Side-chain recognition between a minibinder and an inorganic diphosphatase

The target was an inorganic diphosphatase from the Terrabacteria group.

Target sequence: MKPDLGAWLGKRVRVDVDRPLGSTHPLFPELRYPLNYGEIPGTLGGDGHPIDAYLLGWEEPLREAEGIVIAILVRADDAEDKLVVAREGTSWTDEEILEQVAFQERYFRTRLRR

Starting binder sequence: QSREERRRRRRRLLKRLEQDIALLRKIIRERREEARNGENSEEIEAEIEEMLRILRRLEEMVRELEREEEEELLQ

Predicted complex (target, then binder):
């Protein structure tokens, strides 16, 4: 049973980035990150590790950033749902969010929850 | 301190490797379905074989890190 991440919606969080924008996975280069991706320290997700998050609204690679949780990516076929964290002051439609995360989410049965 | 930092780094690396393994398995599954449904199956099968090699290497890395974790705890 995965934890319900709804309480995170609207919260300001810090994301530590370990997959910076423009990076490729060192072992399979087909997985290129067109955005910054990382985890929210001090949290526990469905897999027992910190919750992973996509960062939207930055155009350069980061090591960390603070933003607002604007959506949950609910993965029906995975142990952990993911969060979408946006740069403060930006606005994103559901379609824009799904387009931004599709590079990785296309391999999962994902729905957006806001 | 230094020991604690090494353990934290190892655990983070293990997390990402396990996630990478899971993702790669899904990619392989999708590529196998494409090979059954279309042309260019020879090219797709070659890609699958390369991905399986990578998967085995990732699994070895996980086992090695798990062994290192256990050895450090026994010391």
């Amino acid at each position: 049973m995965k934890p319900d991440l709804g309480a995170w919606l609207g919260k300001r969080v810090r994301v530590d980035v370990d997959r910076p924008l423009g990076s490729t996975h060192p072992l399979f280069p087909e997985l290129r990150y067109p955005l910054n991706y990382g985890e929210i320290p001090g949290t526990l997700g469905g897999d027992g590790h910190p919750i992973d998050a996509y960062l939207l609204g930055w155009e350069e690679p980061l090591r960390e950033a603070e933003g607002i949780v604007i959506a949950i990516l609910v993965r029906a076929d995975d142990a952990e749902d993911k969060l979408v964290v946006a740069r403060e002051g930006t606005s994103w439609t559901d379609e824009e969010i799904l387009e931004q995360v599709a590079f990785q989410e296309r391999y999962f049965r994902t729905r957006l929850r806001r | 301190q230094s020991r604690e930092e090494r353990r934290r780094r190892r655990r983070r690396l293990l997390k990402r490797l396990e996630q990478d393994i899971a993702l790669l398995r899904k990619i392989i599954r999708e590529r196998r379905e494409e090979a059954r449904n279309g042309e260019n199956s020879e090219e797709i099968e070659a890609e699958i074989e390369e991905m399986l090699r990578i998967l085995r290497r990732l699994e070895e890395m996980v086992r090695e890190l798990e062994r290192e974790e256990e050895e450090e705890l026994l010391q």

All structures and binding effects described here were computed, not measured.

The first step, Leu23Glu, sharply reduced predicted target engagement. On the binder's first helix, Leu23 had packed against the target's Leu31, Tyr107 and Phe108, and with glutamate there the binder could not be placed reliably. A carboxylate probably lost too much hydration among these largely nonpolar groups.

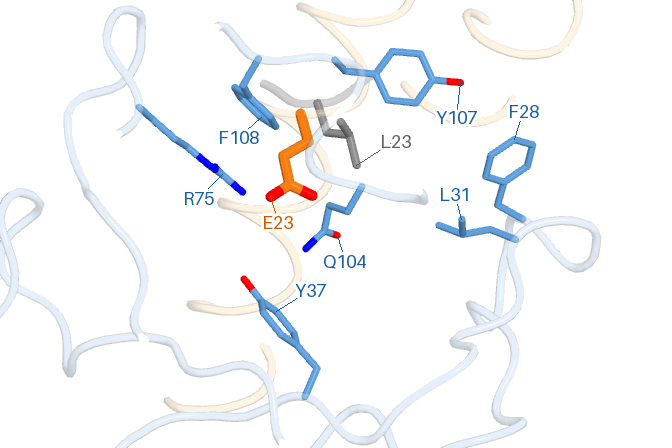
Leu23Glu near the target's Leu31, Tyr107 and Phe108, with the old side chain gray, the new one orange and target residues blue. In every panel, a dashed line is a polar contact in that particular model; the text counts only contacts that most of the models share.

Once Arg12Tyr was introduced, the predicted interaction stayed much the same. This first-helix position exchanged a salt bridge with the target's Glu39 for a hydrogen bond to its Asp18, while the binder's Glu30 came away from target Tyr107. One polar contact apparently served about as well as the other, and the starting design was kept.

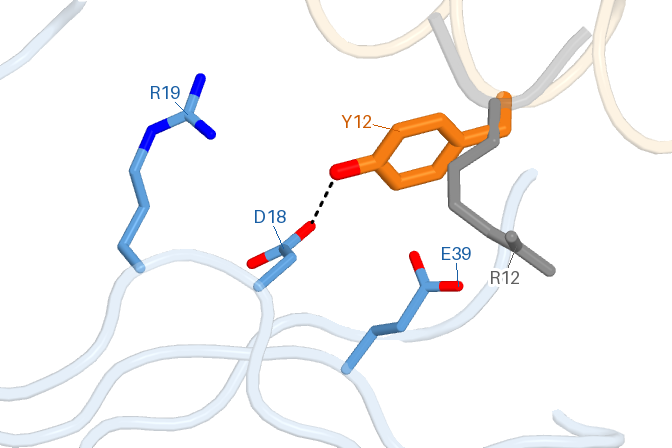
Arg12Tyr with the target's Asp18, Arg19 and Glu39.

Computationally, the binder carrying Glu30Asp bound comparably to the starting design. Farther along the first helix, Glu30 had rested on the target's Tyr107, which the shorter aspartate only grazed. That packing seemed to contribute little, and the edit was set aside.

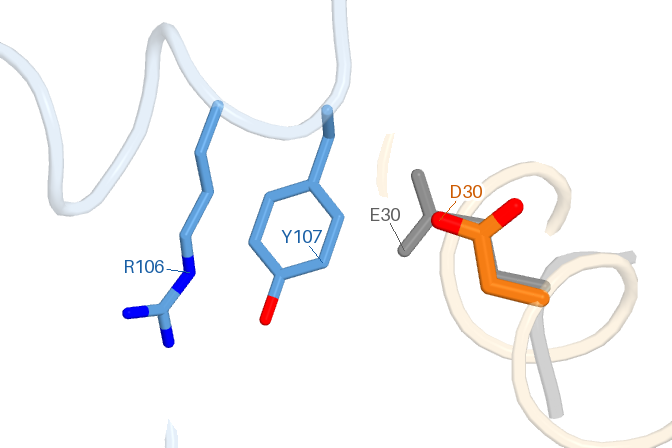
Glu30Asp beside the target's Arg106 and Tyr107.

The Leu23Ile variant was predicted to be beneficial and became the best design so far. Isoleucine kept leucine's contacts with the target's Tyr107 and Phe108 but touched Gln104 in place of Leu31, and binder Glu30 again left Tyr107. The branch nearer the backbone may have fitted this surface better while preserving its nonpolar character.

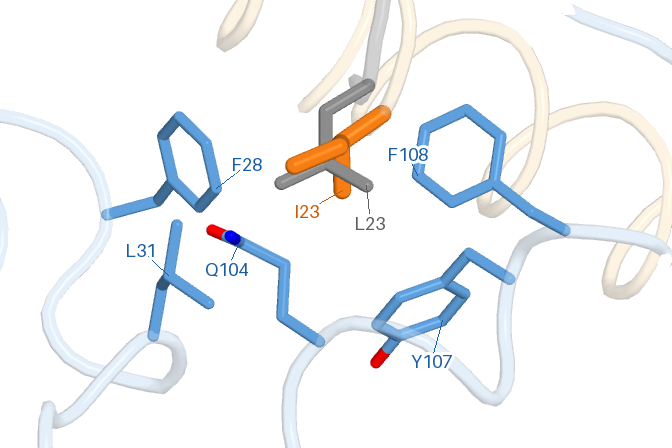
Leu23Ile among the target's Leu31, Gln104, Tyr107 and Phe108.

With Leu58Ile, on the second helix, predicted engagement was comparable to that of the best design so far. Leucine had packed on the target's Leu27, whereas isoleucine merely brushed that residue and His25. Close packing here appeared dispensable, and the edit was not retained.

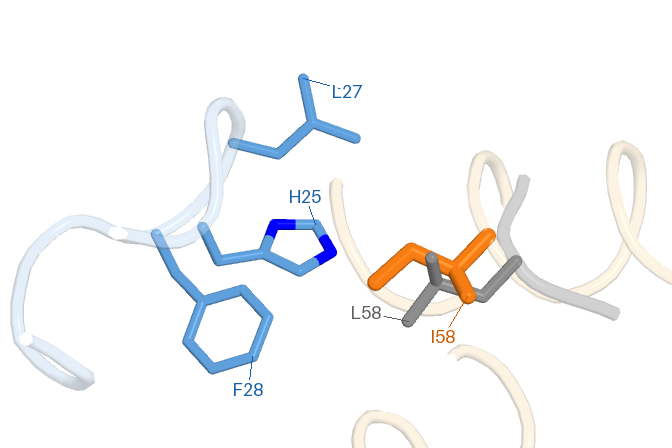
Leu58Ile near the target's His25, Leu27 and Phe28.

When Ala22Ser/Ile23Leu/Leu24Thr/Lys26Gly was introduced into the first helix, the modelled interaction strengthened, and this became the best design so far. The binder shifted on the target. Ser22 hydrogen-bonded to target Asp78 and Thr24 packed on Phe28, where neither predecessor had held a steady contact. The restored Leu23 kept Tyr107 but exchanged Gln104 and Phe108 for the target's His25, Phe28 and Leu31. Gly26 gave up lysine's salt bridge to target Asp77 and nearly all its packing on Tyr107 and Phe108.

Elsewhere, binder Glu18 gained a hydrogen bond to target His49, although near the like-charged Asp47, and binder Asp20 settled against target Leu27. The binder's Arg12 and Arg16 lost contacts with the target's Tyr37, Gly38 and Glu39. Smaller side chains may have let the helix seat differently, but no single edit could be credited.

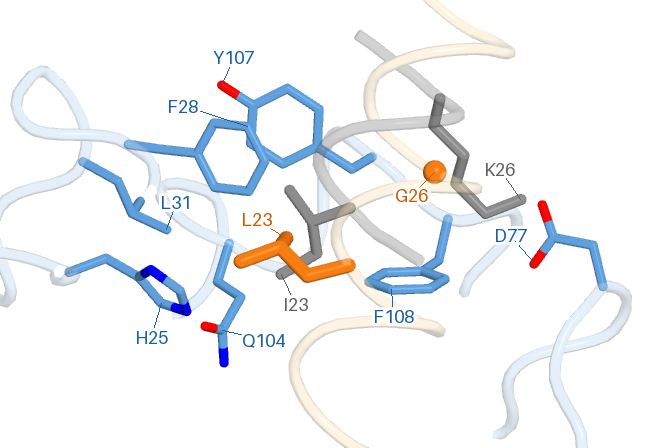
Ile23Leu and Lys26Gly with the target's His25, Phe28, Leu31, Asp77, Tyr107 and Phe108.

In the calculations, the binder carrying Arg11Glu bound about as well as the best design so far. Arg11, early in the first helix, had hydrogen-bonded to the backbone of target Gly48, while glutamate made only glancing contact with His49. Tolerance of a charge reversal suggested a peripheral position. Arginine stayed.

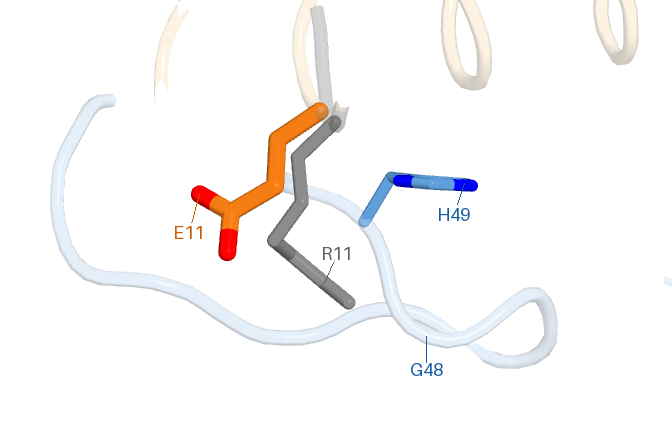
Arg11Glu beside the target's Gly48 and His49.

The predicted verdict on Ile27Glu was strongly detrimental. On the first helix, Ile27 had packed against the target's Phe28 and Tyr107, and the variant yielded no dependable binding arrangement. As at position 23, a charge was probably ill suited to a site against aromatic rings.

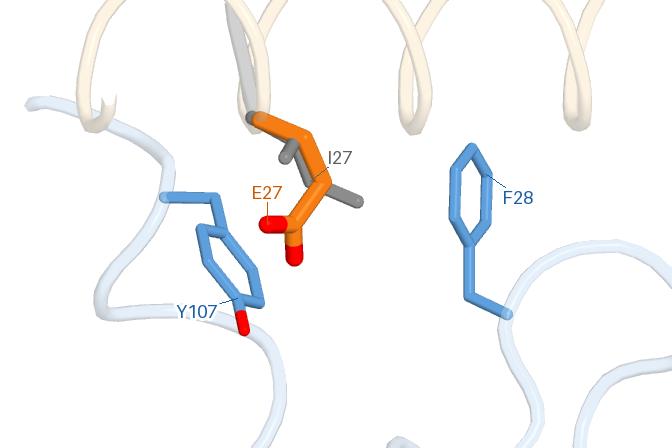
Ile27Glu, laid onto the earlier design's pose, with the target's Phe28 and Tyr107.

Glu18Asp/Asp20Pro/Glu30Phe/Leu58Lys greatly reduced predicted engagement. Asp18 lost the hydrogen bond to target His49 but remained near the negative Asp47. Pro20 still touched target Leu27, yet lacked aspartate's salt bridge to Arg19 and hydrogen bond to His25. Phe30 packed on the target's Arg106 and Tyr107, without the salt bridge glutamate had by then formed to Arg106, and Lys58 scarcely reached target Leu27. Proline was a plausible culprit, since it both removed polar contacts and could distort the helix, but its effect was not isolated.

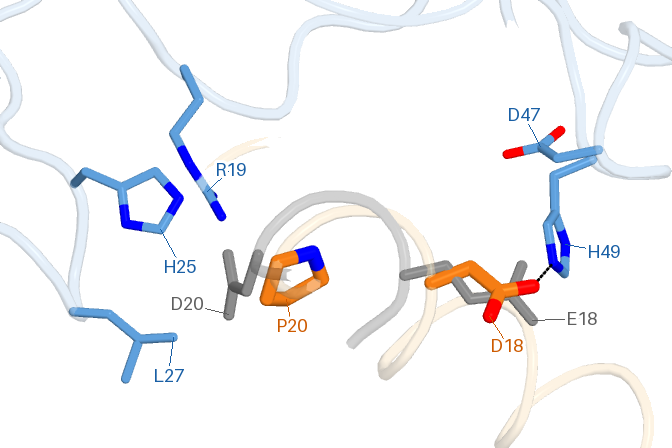
Asp20Pro and Glu18Asp with the target's Arg19, His25, Leu27, Asp47 and His49.

Once Lys15Asp was introduced, the predicted interaction weakened. From the first helix, Lys15 had formed salt bridges with the target's Glu39 and Asp52, hydrogen-bonded to the backbone of Pro50 and packed on His49. Aspartate touched His49 and Pro50 but set a negative charge near the target's Glu39, Asp52 and Glu80. This acidic cluster appeared to need a positive partner.

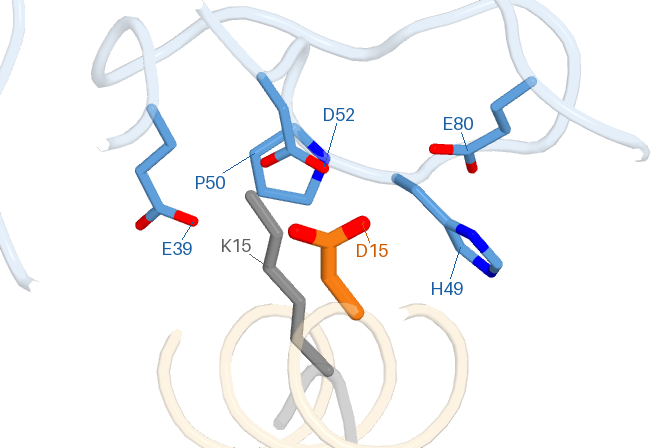
Lys15Asp among the target's Glu39, His49, Pro50, Asp52 and Glu80.

Computationally, the Arg11Met binder performed on a par with the best design so far and was not adopted. Methionine lost the hydrogen bond to the target's Gly48 backbone and only skimmed His49. Like the earlier glutamate, it implied that this bond added little.

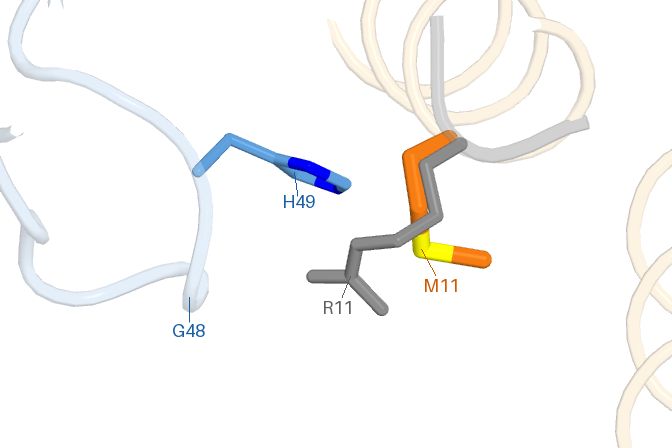
Arg11Met near the target's Gly48 and His49.

The Arg11Met/Lys15Thr/Arg16Lys/Thr24Ile variant was predicted to be highly detrimental. Met11 had no lasting contact, and Thr15 kept only the packing on target His49. Lys16 escaped arginine's proximity to the positive target Arg19 and formed salt bridges with the target's Asp18 and Glu39, while Ile24 still packed on Phe28. Binder Glu18 and Leu23 also lost contacts. The new salt bridges did not rescue the design, and removal of Lys15 was a likely contributor, though not separable from the other edits.

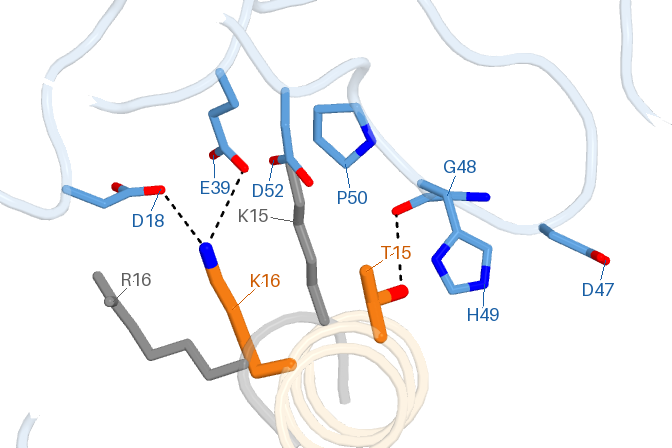
Lys15Thr and Arg16Lys with the target's Asp18, Glu39, His49, Pro50 and Asp52.

Lys15Ile lowered predicted engagement relative to the best design so far. Isoleucine packed on the target's His49 and Pro50 but made neither the salt bridges nor the backbone hydrogen bond, and binder Glu18 lost its bond to His49. Because a neutral residue also fell short, repulsion was unlikely to be the whole explanation for the aspartate result. Lysine's own polar contacts seemed to matter.

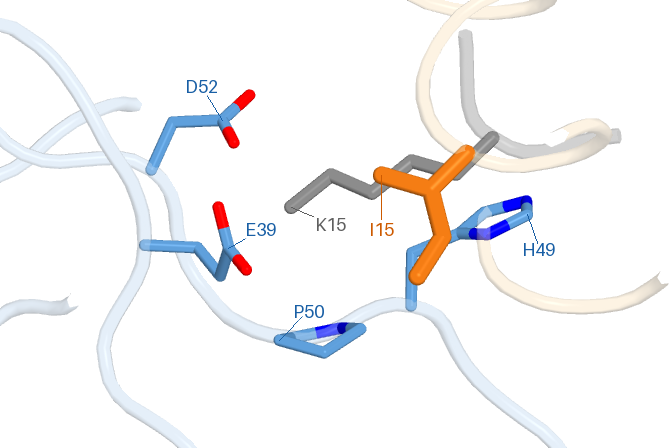
Lys15Ile with the target's Glu39, His49, Pro50 and Asp52.

With Glu30Tyr in place, the modelled interaction strengthened, giving a new best design so far. Glutamate had paired with the target's Arg106 and touched Tyr107, whereas tyrosine packed on both. Binder Arg29 gained a hydrogen bond to the backbone of target Asp77, although binder Glu18 lost its bond to His49 and Leu23 left Tyr107. A broad ring against the arginine and tyrosine may have outweighed an exposed salt bridge. Phenylalanine had packed similarly, but alongside three other edits that could have masked any benefit.

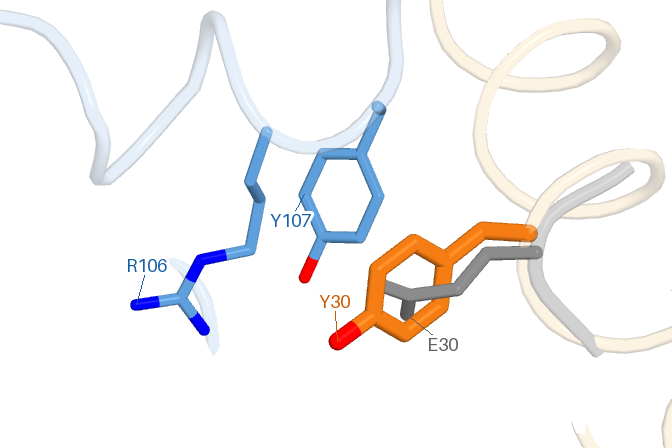
Glu30Tyr against the target's Arg106 and Tyr107.

The binder carrying Ser22His was computed to bind less favorably than the best design so far. Serine's hydrogen bond to target Asp78 gave way to faint contacts with Asp78 and Phe108, and binder Arg29 lost its bond to the Asp77 backbone. Renewed contacts by binder Glu18 and Leu23 did not compensate. A small hydroxyl probably suited this acidic loop better than a ring.

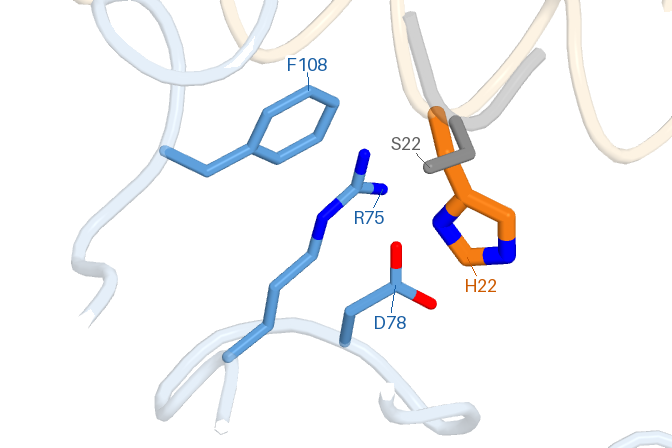
Ser22His near the target's Arg75, Asp78 and Phe108.

For Arg11Tyr/Lys15Phe/Ser22Tyr/Gly26Phe, the predicted verdict was severely detrimental. Tyr11 made no persistent contact, Phe15 retained only packing on target His49, and Tyr22 hardly touched Asp78. Phe26 packed widely on the target's Asp77, Asp78, Tyr107 and Phe108, where glycine had made little contact, while binder Leu23 moved from Leu31 to Phe108. The added aromatic surface apparently could not replace the polar contacts at positions 15 and 22, although blame could not be divided among the edits.

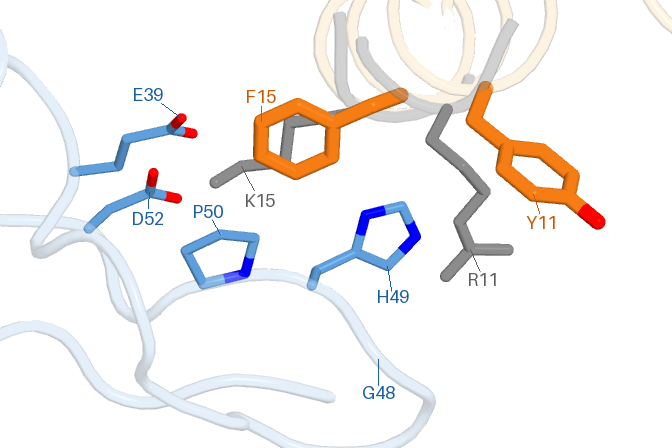
Lys15Phe and Arg11Tyr with the target's Glu39, Gly48, His49, Pro50 and Asp52.

Predicted engagement fell steeply with Lys15Pro/Glu18Asp/Leu23Pro/Arg29Glu, and no trustworthy complex emerged. The edits removed Lys15 from the target's acidic cluster and Leu23 from its His25, Phe28 and Leu31. They also reversed the charge that had paired with target Asp77 and shortened the marginally engaged Glu18. Two prolines, which lack the backbone NH needed for helical hydrogen bonding, may also have disrupted the binding helix.

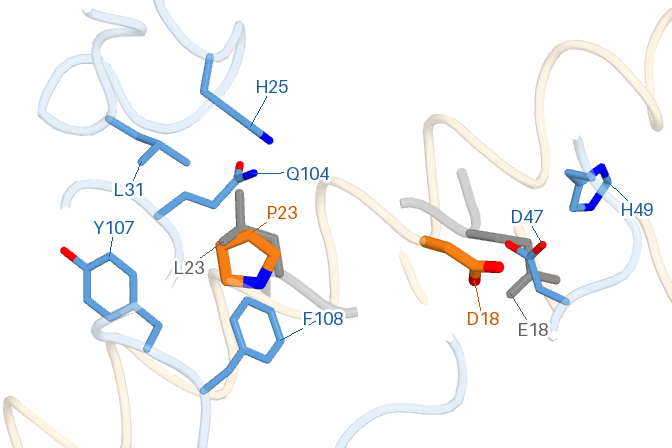
Leu23Pro and Glu18Asp with the target's His25, Leu31, Asp47, His49 and Tyr107.

After Glu59Gln was introduced on the second helix, the predicted interaction was essentially unaltered. Neither side chain held a steady contact with the target, so the charge seemed immaterial, and glutamate was kept.

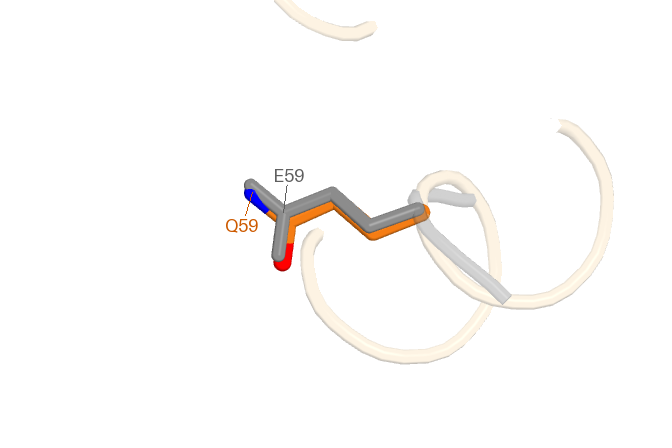
Glu59Gln, with no target residue close enough to be drawn.

Computationally, the binder carrying Glu33Ala bound much like the best design so far and did not replace it. Neither residue at this first-helix position engaged the target consistently. Binder Arg29 lost its hydrogen bond to the target's Asp77 backbone, suggesting that this bond was not essential.

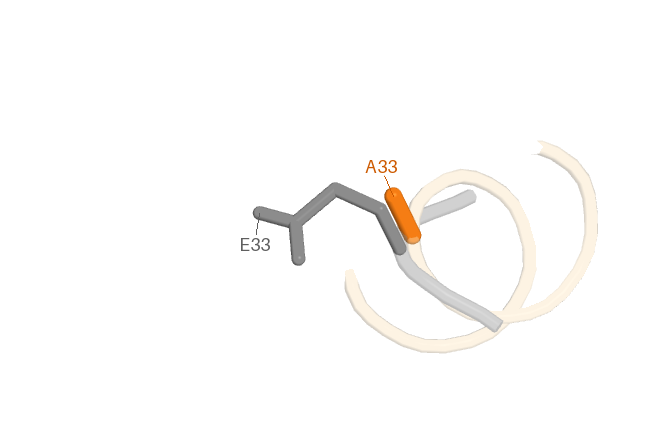
Glu33Ala, with no target residue within drawing range.

The best design overall carried Ala22Ser/Leu24Thr/Lys26Gly/Glu30Tyr, with position 23 returned to its original leucine. It was predicted to bind far better than the starting design, through a confidently modelled interface.

Final binder sequence: QSREERRRRRRRLLKRLEQDISLTRGIIRYRREEARNGENSEEIEAEIEEMLRILRRLEEMVRELEREEEEELLQ

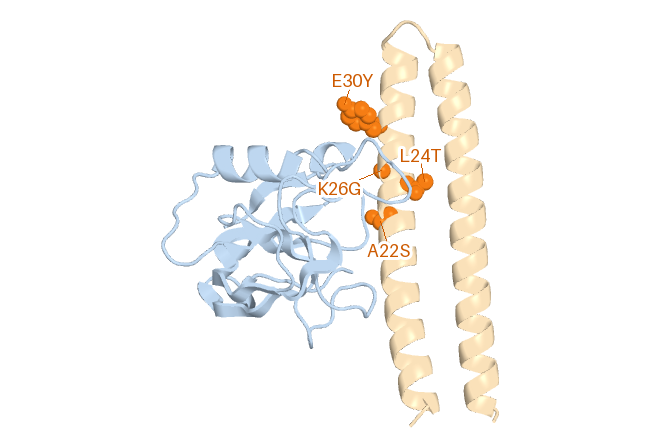
The whole final complex, with the target pale blue, the binder pale orange and side chains that differ from the start as orange spheres.

For this target, the predictions favored a first helix with polar anchors beside a nonpolar core. Binder position 15 called for lysine, reaching the target's Glu39, Asp52 and Pro50 backbone. Position 23 suited leucine or isoleucine, and position 27 isoleucine, against the surface formed by the target's Phe28, Leu31 and Tyr107. Serine was preferred at position 22, beside target Asp78, and tyrosine at position 30, against target Arg106 and Tyr107. Thr24 and Gly26 belonged to a favorable combination, and Gln19, Asp20 and Arg29 supplied polar contacts with the target's Asp52, Arg19 and Asp77, respectively, but none was tested alone. Binder positions 11, 12, 33, 58 and 59 tolerated the single edits tried. The predictions argued against negative charge at positions 15, 23 and 27, against trading Lys15 for nonpolar packing and against a ring at position 22. Proline in the binding helix also looked unfavorable, although it was only examined alongside other edits.